# A nanobody against a Flavobacteriaceae antibiotic biosynthesis monooxygenase

This site asks a binder to grip a surface rich in lysine and glutamate, whose flexible, charged side chains are costly to strip of water. Hydrophobic residues lie among them, across helices and neighbouring strands. The target is an antibiotic biosynthesis monooxygenase from Flavobacteriaceae. All structures and changes in binding described here are computed, not measured.

Target sequence: MKKSYLTVVAKIEVNETDKTSMLSELKQLVSKSKTEEGNIDYILHTDNDNPNEFFVFEQWTNTEALKKHSQSKHYMQFKKASEGKLKEFVVHKMTEMVI

Starting nanobody: QVQLQESGGGLVQAGGSLRLSCAASGSTLSSYVFGWYRQAPGKEREQVAGIFSDGITTYADSVKGRFTISRDNDTVYLQMNSLKPEDTAVYYCAAQDEEGLYTLRLDKYWGQGTQVTVSS

Backbone model:
Amino acid sequence: MKKSYLTVVAKIEVNETDKTSMLSELKQLVSKSKTEEGNIDYILHTDNDNPNEFFVFEQWTNTEALKKHSQSKHYMQFKKASEGKLKEFVVHKMTEMVI
Amino acid sequence: QVQLQESGGGLVQAGGSLRLSCAASGSTLSSYVFGWYRQAPGKEREQVAGIFSDGITTYADSVKGRFTISRDNDTVYLQMNSLKPEDTAVYYCAAQDEEGLYTLRLDKYWGQGTQVTVSS
């Protein structure tokens, strides 16, 4: 059996020279994303071994909420600001299994 | 290659309606999200509405309840009702592969734009 909400993990590796500016952009993204209808959690993590690698843990009530997030001004602003400043940007969209 | 061609813009009185169309061609577009954007003089281009391949829609707060985006295969429509002078702008159709939303790439295709002018 599967839960109805969506879990998202975004892995974001920044260029070392852009770390300060990208962390500022990530904080703005997190702050605004927490205000969206349908956002359950939106939590920024740093990797304990790689100081340039960040993870965002997200939960959304449904697919519609996540798609609206991808079209939000703050998401688009983050994507634009990140151009040429990331080594990696990978998103996993997941459903929690009931076990 | 994706080509987008808008039509349906024009001059309308406040409170009136217009319907914009965007014909898309060139590539297989079944996995693309389409959007309508607008740009008023001296302002940044902003998204007005979006529609995903599964029919899920998004709207800017400023147009909710007045504008409706719809899609019929590779033609995208924007029905604009209860128009206000602040809706005056050049309206652009845009298309992007849905997977591109979650990658480093920002490849997006744009139409030429169509002018909408709402007089008071």
């Amino acid at each position: 059996m599967k839960k109805s909400y969506l879990t998202v993990v975004a892995k974001i590796e920044v260029n070392e020279t852009d770390k300060t500016s990208m962390l500022s952009e990530l904080k703005q993204l997190v702050s605004k994303s927490k205000t969206e209808e349908g956002n359950i959690d939106y939590i920024l993590h740093t990797d304990n071994d790689n100081p340039n690698e960040f993870f965002v843990f997200e939960q959304w009530t449904n697919t519609e909420a996540l798609k609206k997030h991808s079209q939000s001004k703050h998401y688009m602003q983050f994507k634009k600001a990140s151009e040429g400043k990331l080594k990696e940007f990978v998103v996993h969209k997941m459903t929690e299994m009931v076990i | 290659q994706v080509q987008l061609q808008e039509s349906g813009g024009g001059l309308v009185q406040a409170g009136g309606s217009l319907r914009l169309s965007c014909a898309a061609s060139g590539s297989t577009l079944s996995s693309y999200v389409f959007g309508w954007y607008r740009q008023a003089p001296g302002k940044e281009r902003e998204q007005v509405a979006g529609i995903f391949s599964d029919g899920i829609t998004t709207y800017a707060d400023s147009v909710k309840g007045r504008f409706t985006i719809s899609r019929d295969n590779d033609t995208v429509y924007l029905q604009m009702n209860s128009l206000k002078p602040e809706d005056t702008a050049v309206y652009y159709c845009a298309a992007q592969d849905e997977e591109g939303l979650y990658t480093l790439r920002l490849d997006k295709y744009w139409g030429q734009g169509t002018q909408v002018t709402v007089s008071s």

Numbering is sequential along each chain, not by an antibody scheme. Every substitution is in the nanobody, and each design is built on and compared with the best so far, the incumbent.

## Y102V and T103I

Together, Y102V and T103I in CDR3 give a large predicted loss. Y102 rested against target S70, V91 and K93, while T103 made a backbone hydrogen bond to target K79. The variant has no reliable pose, though valine plausibly cannot fill the ring's space.

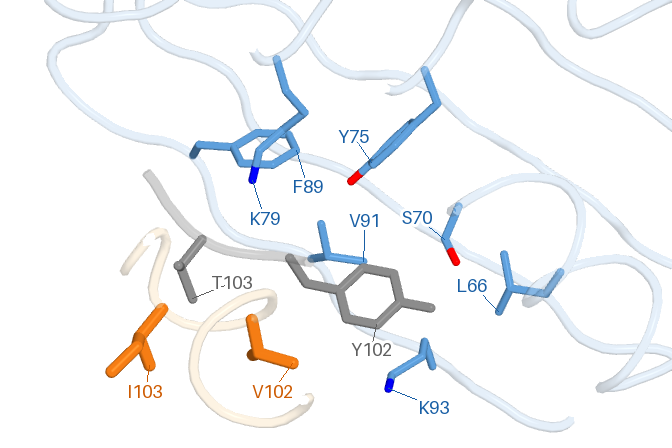
Y102V and T103I laid onto the earlier pose near target S70, K79 and V91, with old side chains gray, new ones orange and target residues blue. These views use one predicted model apiece and draw its polar contacts as dashes; the discussion ignores those that don't recur across predictions.

## V33F and Y102W

The pair V33F and Y102W is predicted to be beneficial and becomes the incumbent. In CDR1, F33 lies against target Q71, which valine only grazed. W102 keeps the tyrosine's partners and adds target L66, H69 and Y75. Both larger side chains probably bury more surface, outweighing the lost contacts of I56 with target K67 and L104 with target E88.

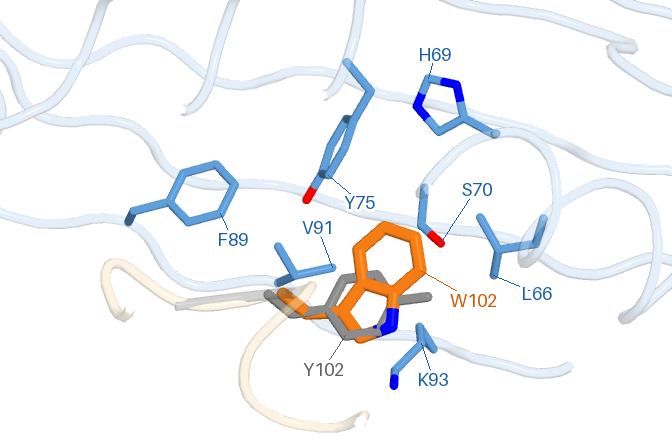
Y102W among target L66, H69, S70, Y75, V91 and K93.

## I56Y and R105V

I56Y with R105V is predicted to be deleterious. In CDR2, Y56 adds target K67 to isoleucine's contact with E64, and L104 regains target E88. CDR3 position 105 only brushes target K79 either way. These contacts do not explain the loss.

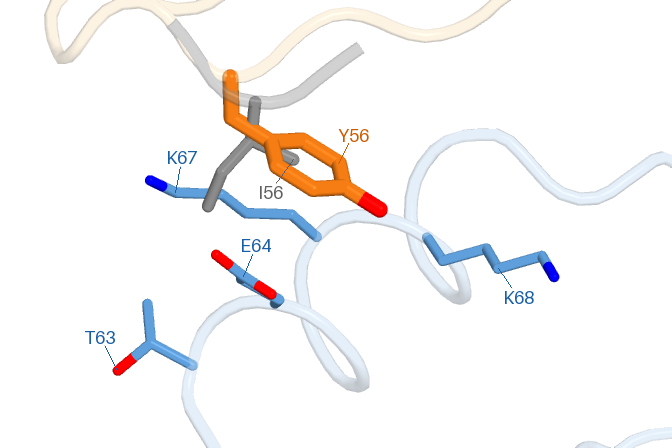
I56Y beside target E64 and K67.

## I56K and L106I

A large predicted loss follows I56K and L106I. I56 lay against target E64, and CDR3's L106 against target K79 and E83. Lysine might pair with E64 but could also be repelled by target K67; with no dependable pose, the cause stays open.

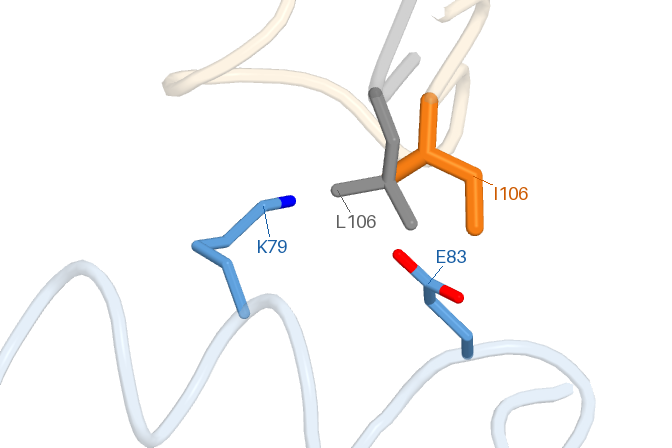
L106I near target K79 and E83.

## T103F and L104F

T103F and L104F are predicted to be severely damaging. F103 retains the backbone bond to target K79, and F104 retains leucine's contacts with target L86 and F89. However, G100 loses its backbone bond to K79 and W102 leaves target H69, suggesting that the added bulk displaces CDR3.

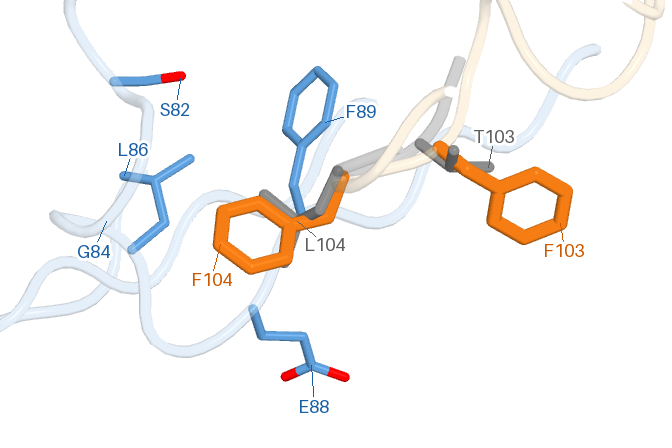
L104F and T103F near target L86, E88 and F89.

## F52R and I56N

Combining F52R and I56N in CDR2 is predicted to be strongly deleterious. F52 covered target K67 and Q71, and I56 touched target E64. No credible pose emerges. Both substitutions give up hydrophobic surface, and arginine may also repel K67.

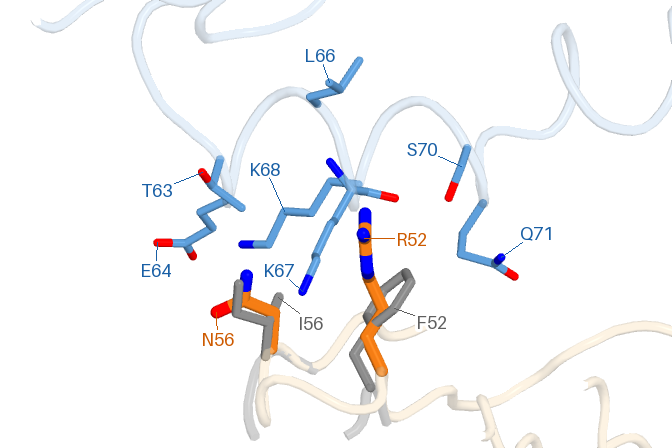
F52R and I56N laid onto the earlier pose near target E64, K67 and Q71.

## T57I and L104I

T57I with L104I is predicted to be roughly neutral, so the incumbent stays. CDR2 position 57 scarcely reaches target K68 with either side chain. I104 keeps target L86 but loses F89, while T58 loses target Q71 and W102 loses target K93, apparently at little net cost.

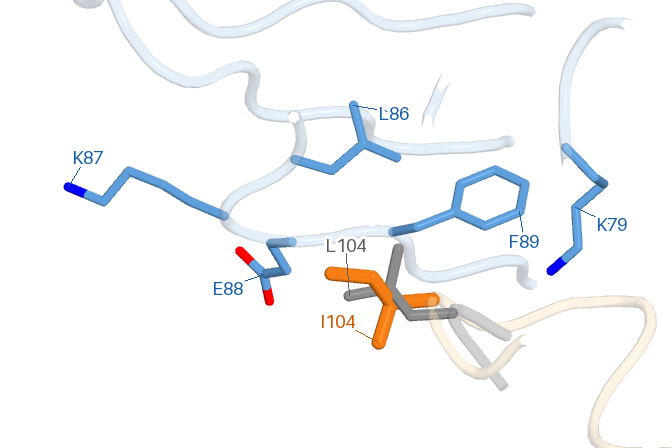
L104I beside target L86 and F89.

## W102Y and L106D

Introducing W102Y and L106D brings a predicted loss. The smaller ring gives up target H69 and Y75. D106 loses leucine's hold on target K79 and E83, perhaps repelled by the glutamate. Backbone bonds from G100 to target K79 and L101 to target Y75 also disappear.

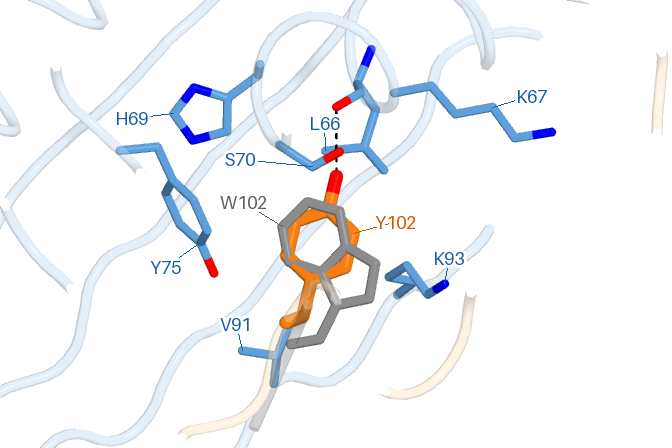
W102Y among target L66, H69, S70, Y75 and V91.

## F33Y and F52Q

F33Y and F52Q are predicted to be highly damaging. Both phenylalanines leaned on target Q71, and F52 also on K67. Removing one ring and adding a hydroxyl to the other may spoil this nonpolar cover, but the pose is too uncertain to tell.

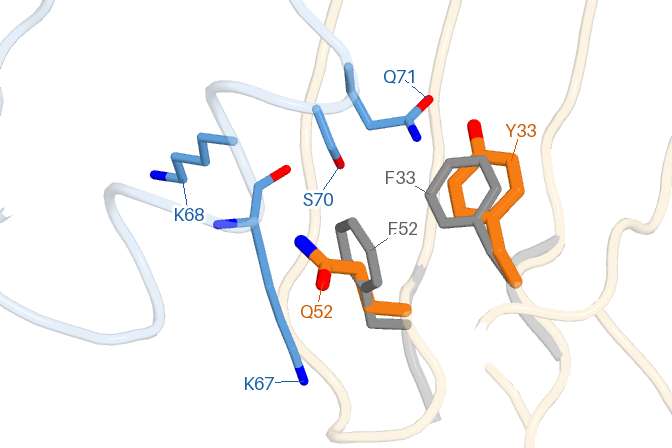
F52Q and F33Y laid onto the earlier pose near target K67 and Q71.

## I56L and E99Q

For I56L with E99Q, the prediction is a loss. L56 touches target K67 as well as E64, and CDR3 position 99 has no persistent target contact before or after. Removing a negative charge near a lysine-rich surface could matter, but the contacts supply no explanation.

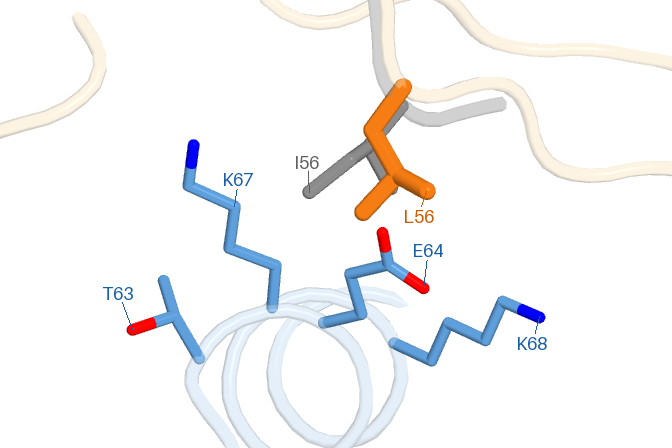
I56L beside target E64 and K67.

## G100P and L106R

G100P and L106R produce a large predicted loss. G100 bonded to target K79 through its backbone, and L106 lay against target K79 and E83. Proline could distort the loop and arginine could repel K79, though no trustworthy pose is available to check.

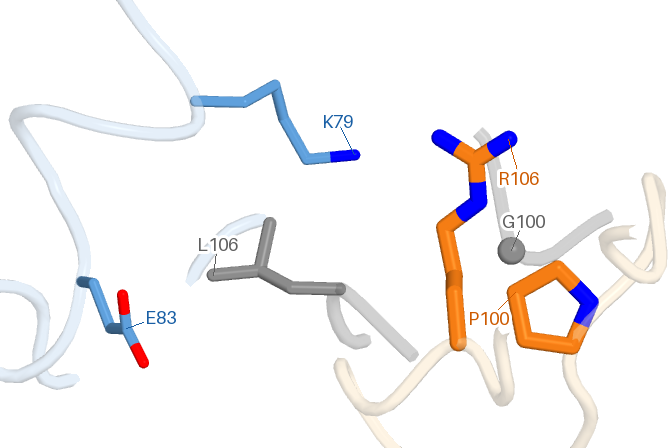
L106R and G100P laid onto the earlier pose near target K79 and E83.

## T103Y and L106F

T103Y plus L106F is predicted to be strongly deleterious. Y103 keeps the backbone bond to target K79, and F106 keeps leucine's contacts with target K79 and E83. Yet W102 loses target H69, as it did alongside F103, hinting that a ring at 103 shifts its neighbour.

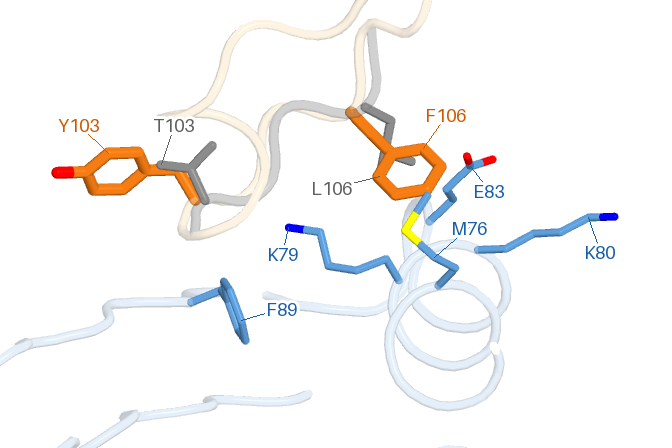
L106F and T103Y near target M76, K79 and E83.

## T58Y and W102L

With T58Y and W102L, the predicted loss is large. CDR2's T58 touched target Q71, and W102 spanned the patch that includes target L66, Y75 and V91. The variant cannot be placed with confidence. Leucine probably underfills that patch, although tyrosine might also crowd Q71.

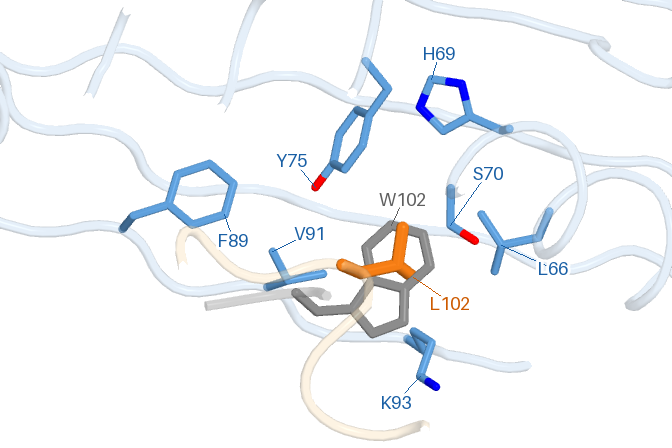
W102L among target L66, H69, Y75 and V91.

## E98T and L104I

E98T and L104I in CDR3 are predicted to be very damaging. T98 loses glutamate's glancing contact with target K67, and I104 again loses target F89. T58 leaves target Q71, and L101 loses its backbone bond to target K79. Since L104I was tolerated alongside T57I, suspicion falls on E98T, perhaps through lost charge attraction.

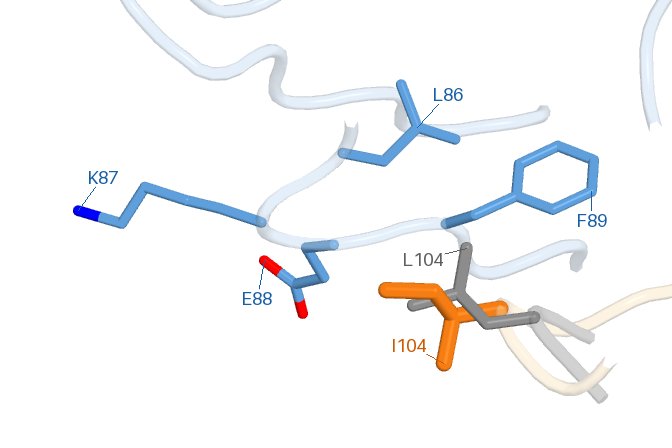
L104I near target L86, E88 and F89.

## G100D and L106Y

G100D and L106Y yield a predicted gain and are carried forward. D100 preserves the backbone bond to target K79, and its charge may suit that lysine. Y106 keeps target K79 and E83 and adds a hydrogen bond to target S82, which phenylalanine's side chain could not offer. L101 loses its backbone bond to K79. Neither substitution can take sole credit.

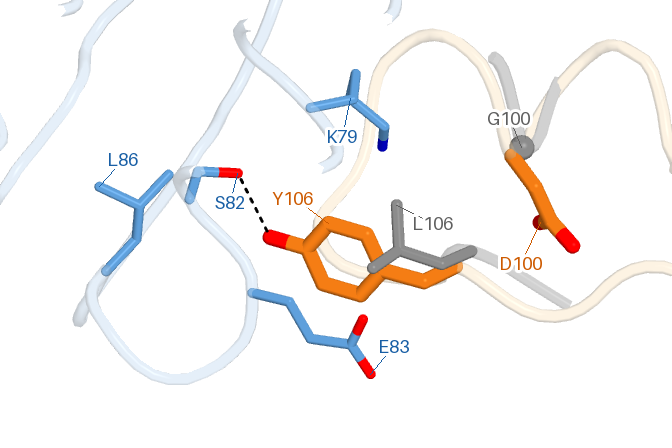
L106Y and G100D near target K79, S82 and E83.

## L101F and T103S

L101F with T103S is predicted to be advantageous, and both are kept. F101 retains the backbone bond to target Y75 and now also rests on target S70 and Q71. S103 maintains the backbone bond to target K79. The ring probably adds buried surface while serine leaves the loop room, though their contributions cannot be separated.

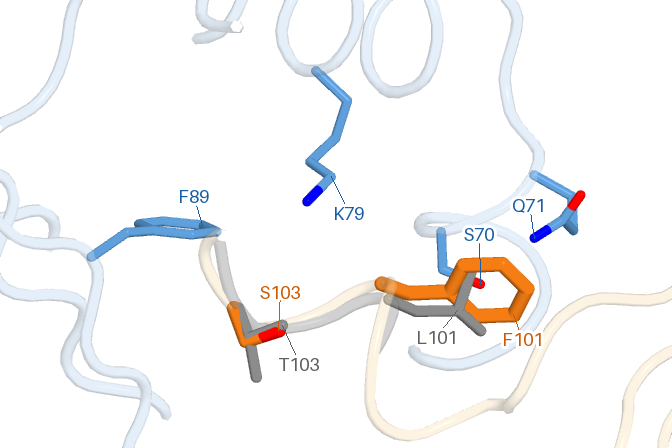
L101F and T103S near target S70, Q71 and K79.

## The resulting complex

The best design carries V33F, G100D, L101F, Y102W, T103S and L106Y. It shows a large predicted gain over the start, with a confidently modelled interface.

Final nanobody: QVQLQESGGGLVQAGGSLRLSCAASGSTLSSYFFGWYRQAPGKEREQVAGIFSDGITTYADSVKGRFTISRDNDTVYLQMNSLKPEDTAVYYCAAQDEEDFWSLRYDKYWGQGTQVTVSS

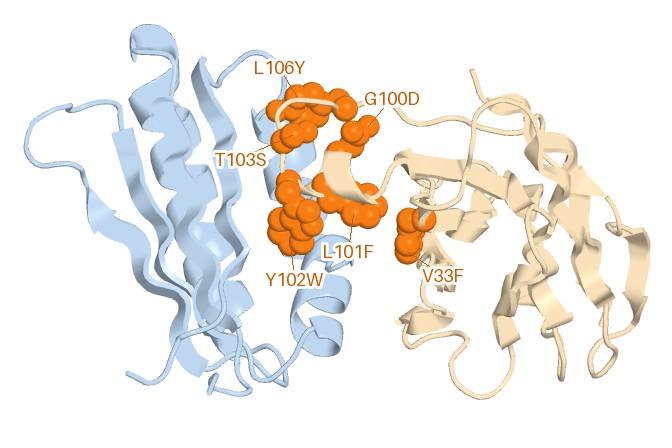
The whole final complex, with the target pale blue, the binder pale orange and side chains that differ from the start as orange spheres.

## What this target wants

The predictions favor aromatic cover for the target's helical face: binder F33, F52 and F101 around target Q71, and W102 across target L66, H69, S70, Y75 and V91. Binder Y106 adds packing and a hydrogen bond to target S82, while L104 meets target L86, E88 and F89.

Target K79 is the main polar anchor, engaging binder positions 100, 103 and 105 through backbone hydrogen bonds. The salt bridge from binder D54 to target K67 and the hydrogen bond from framework Q47 to target Q71 persist, though neither was tested.

In the binder, the predictions favor serine or threonine at 103, and keeping I56 and probably E98. They argue against smaller residues at 102, bulk at 103, polar replacements for F52, proline at 100 and charge at 106. Because substitutions always came in pairs, each preference remains an inference.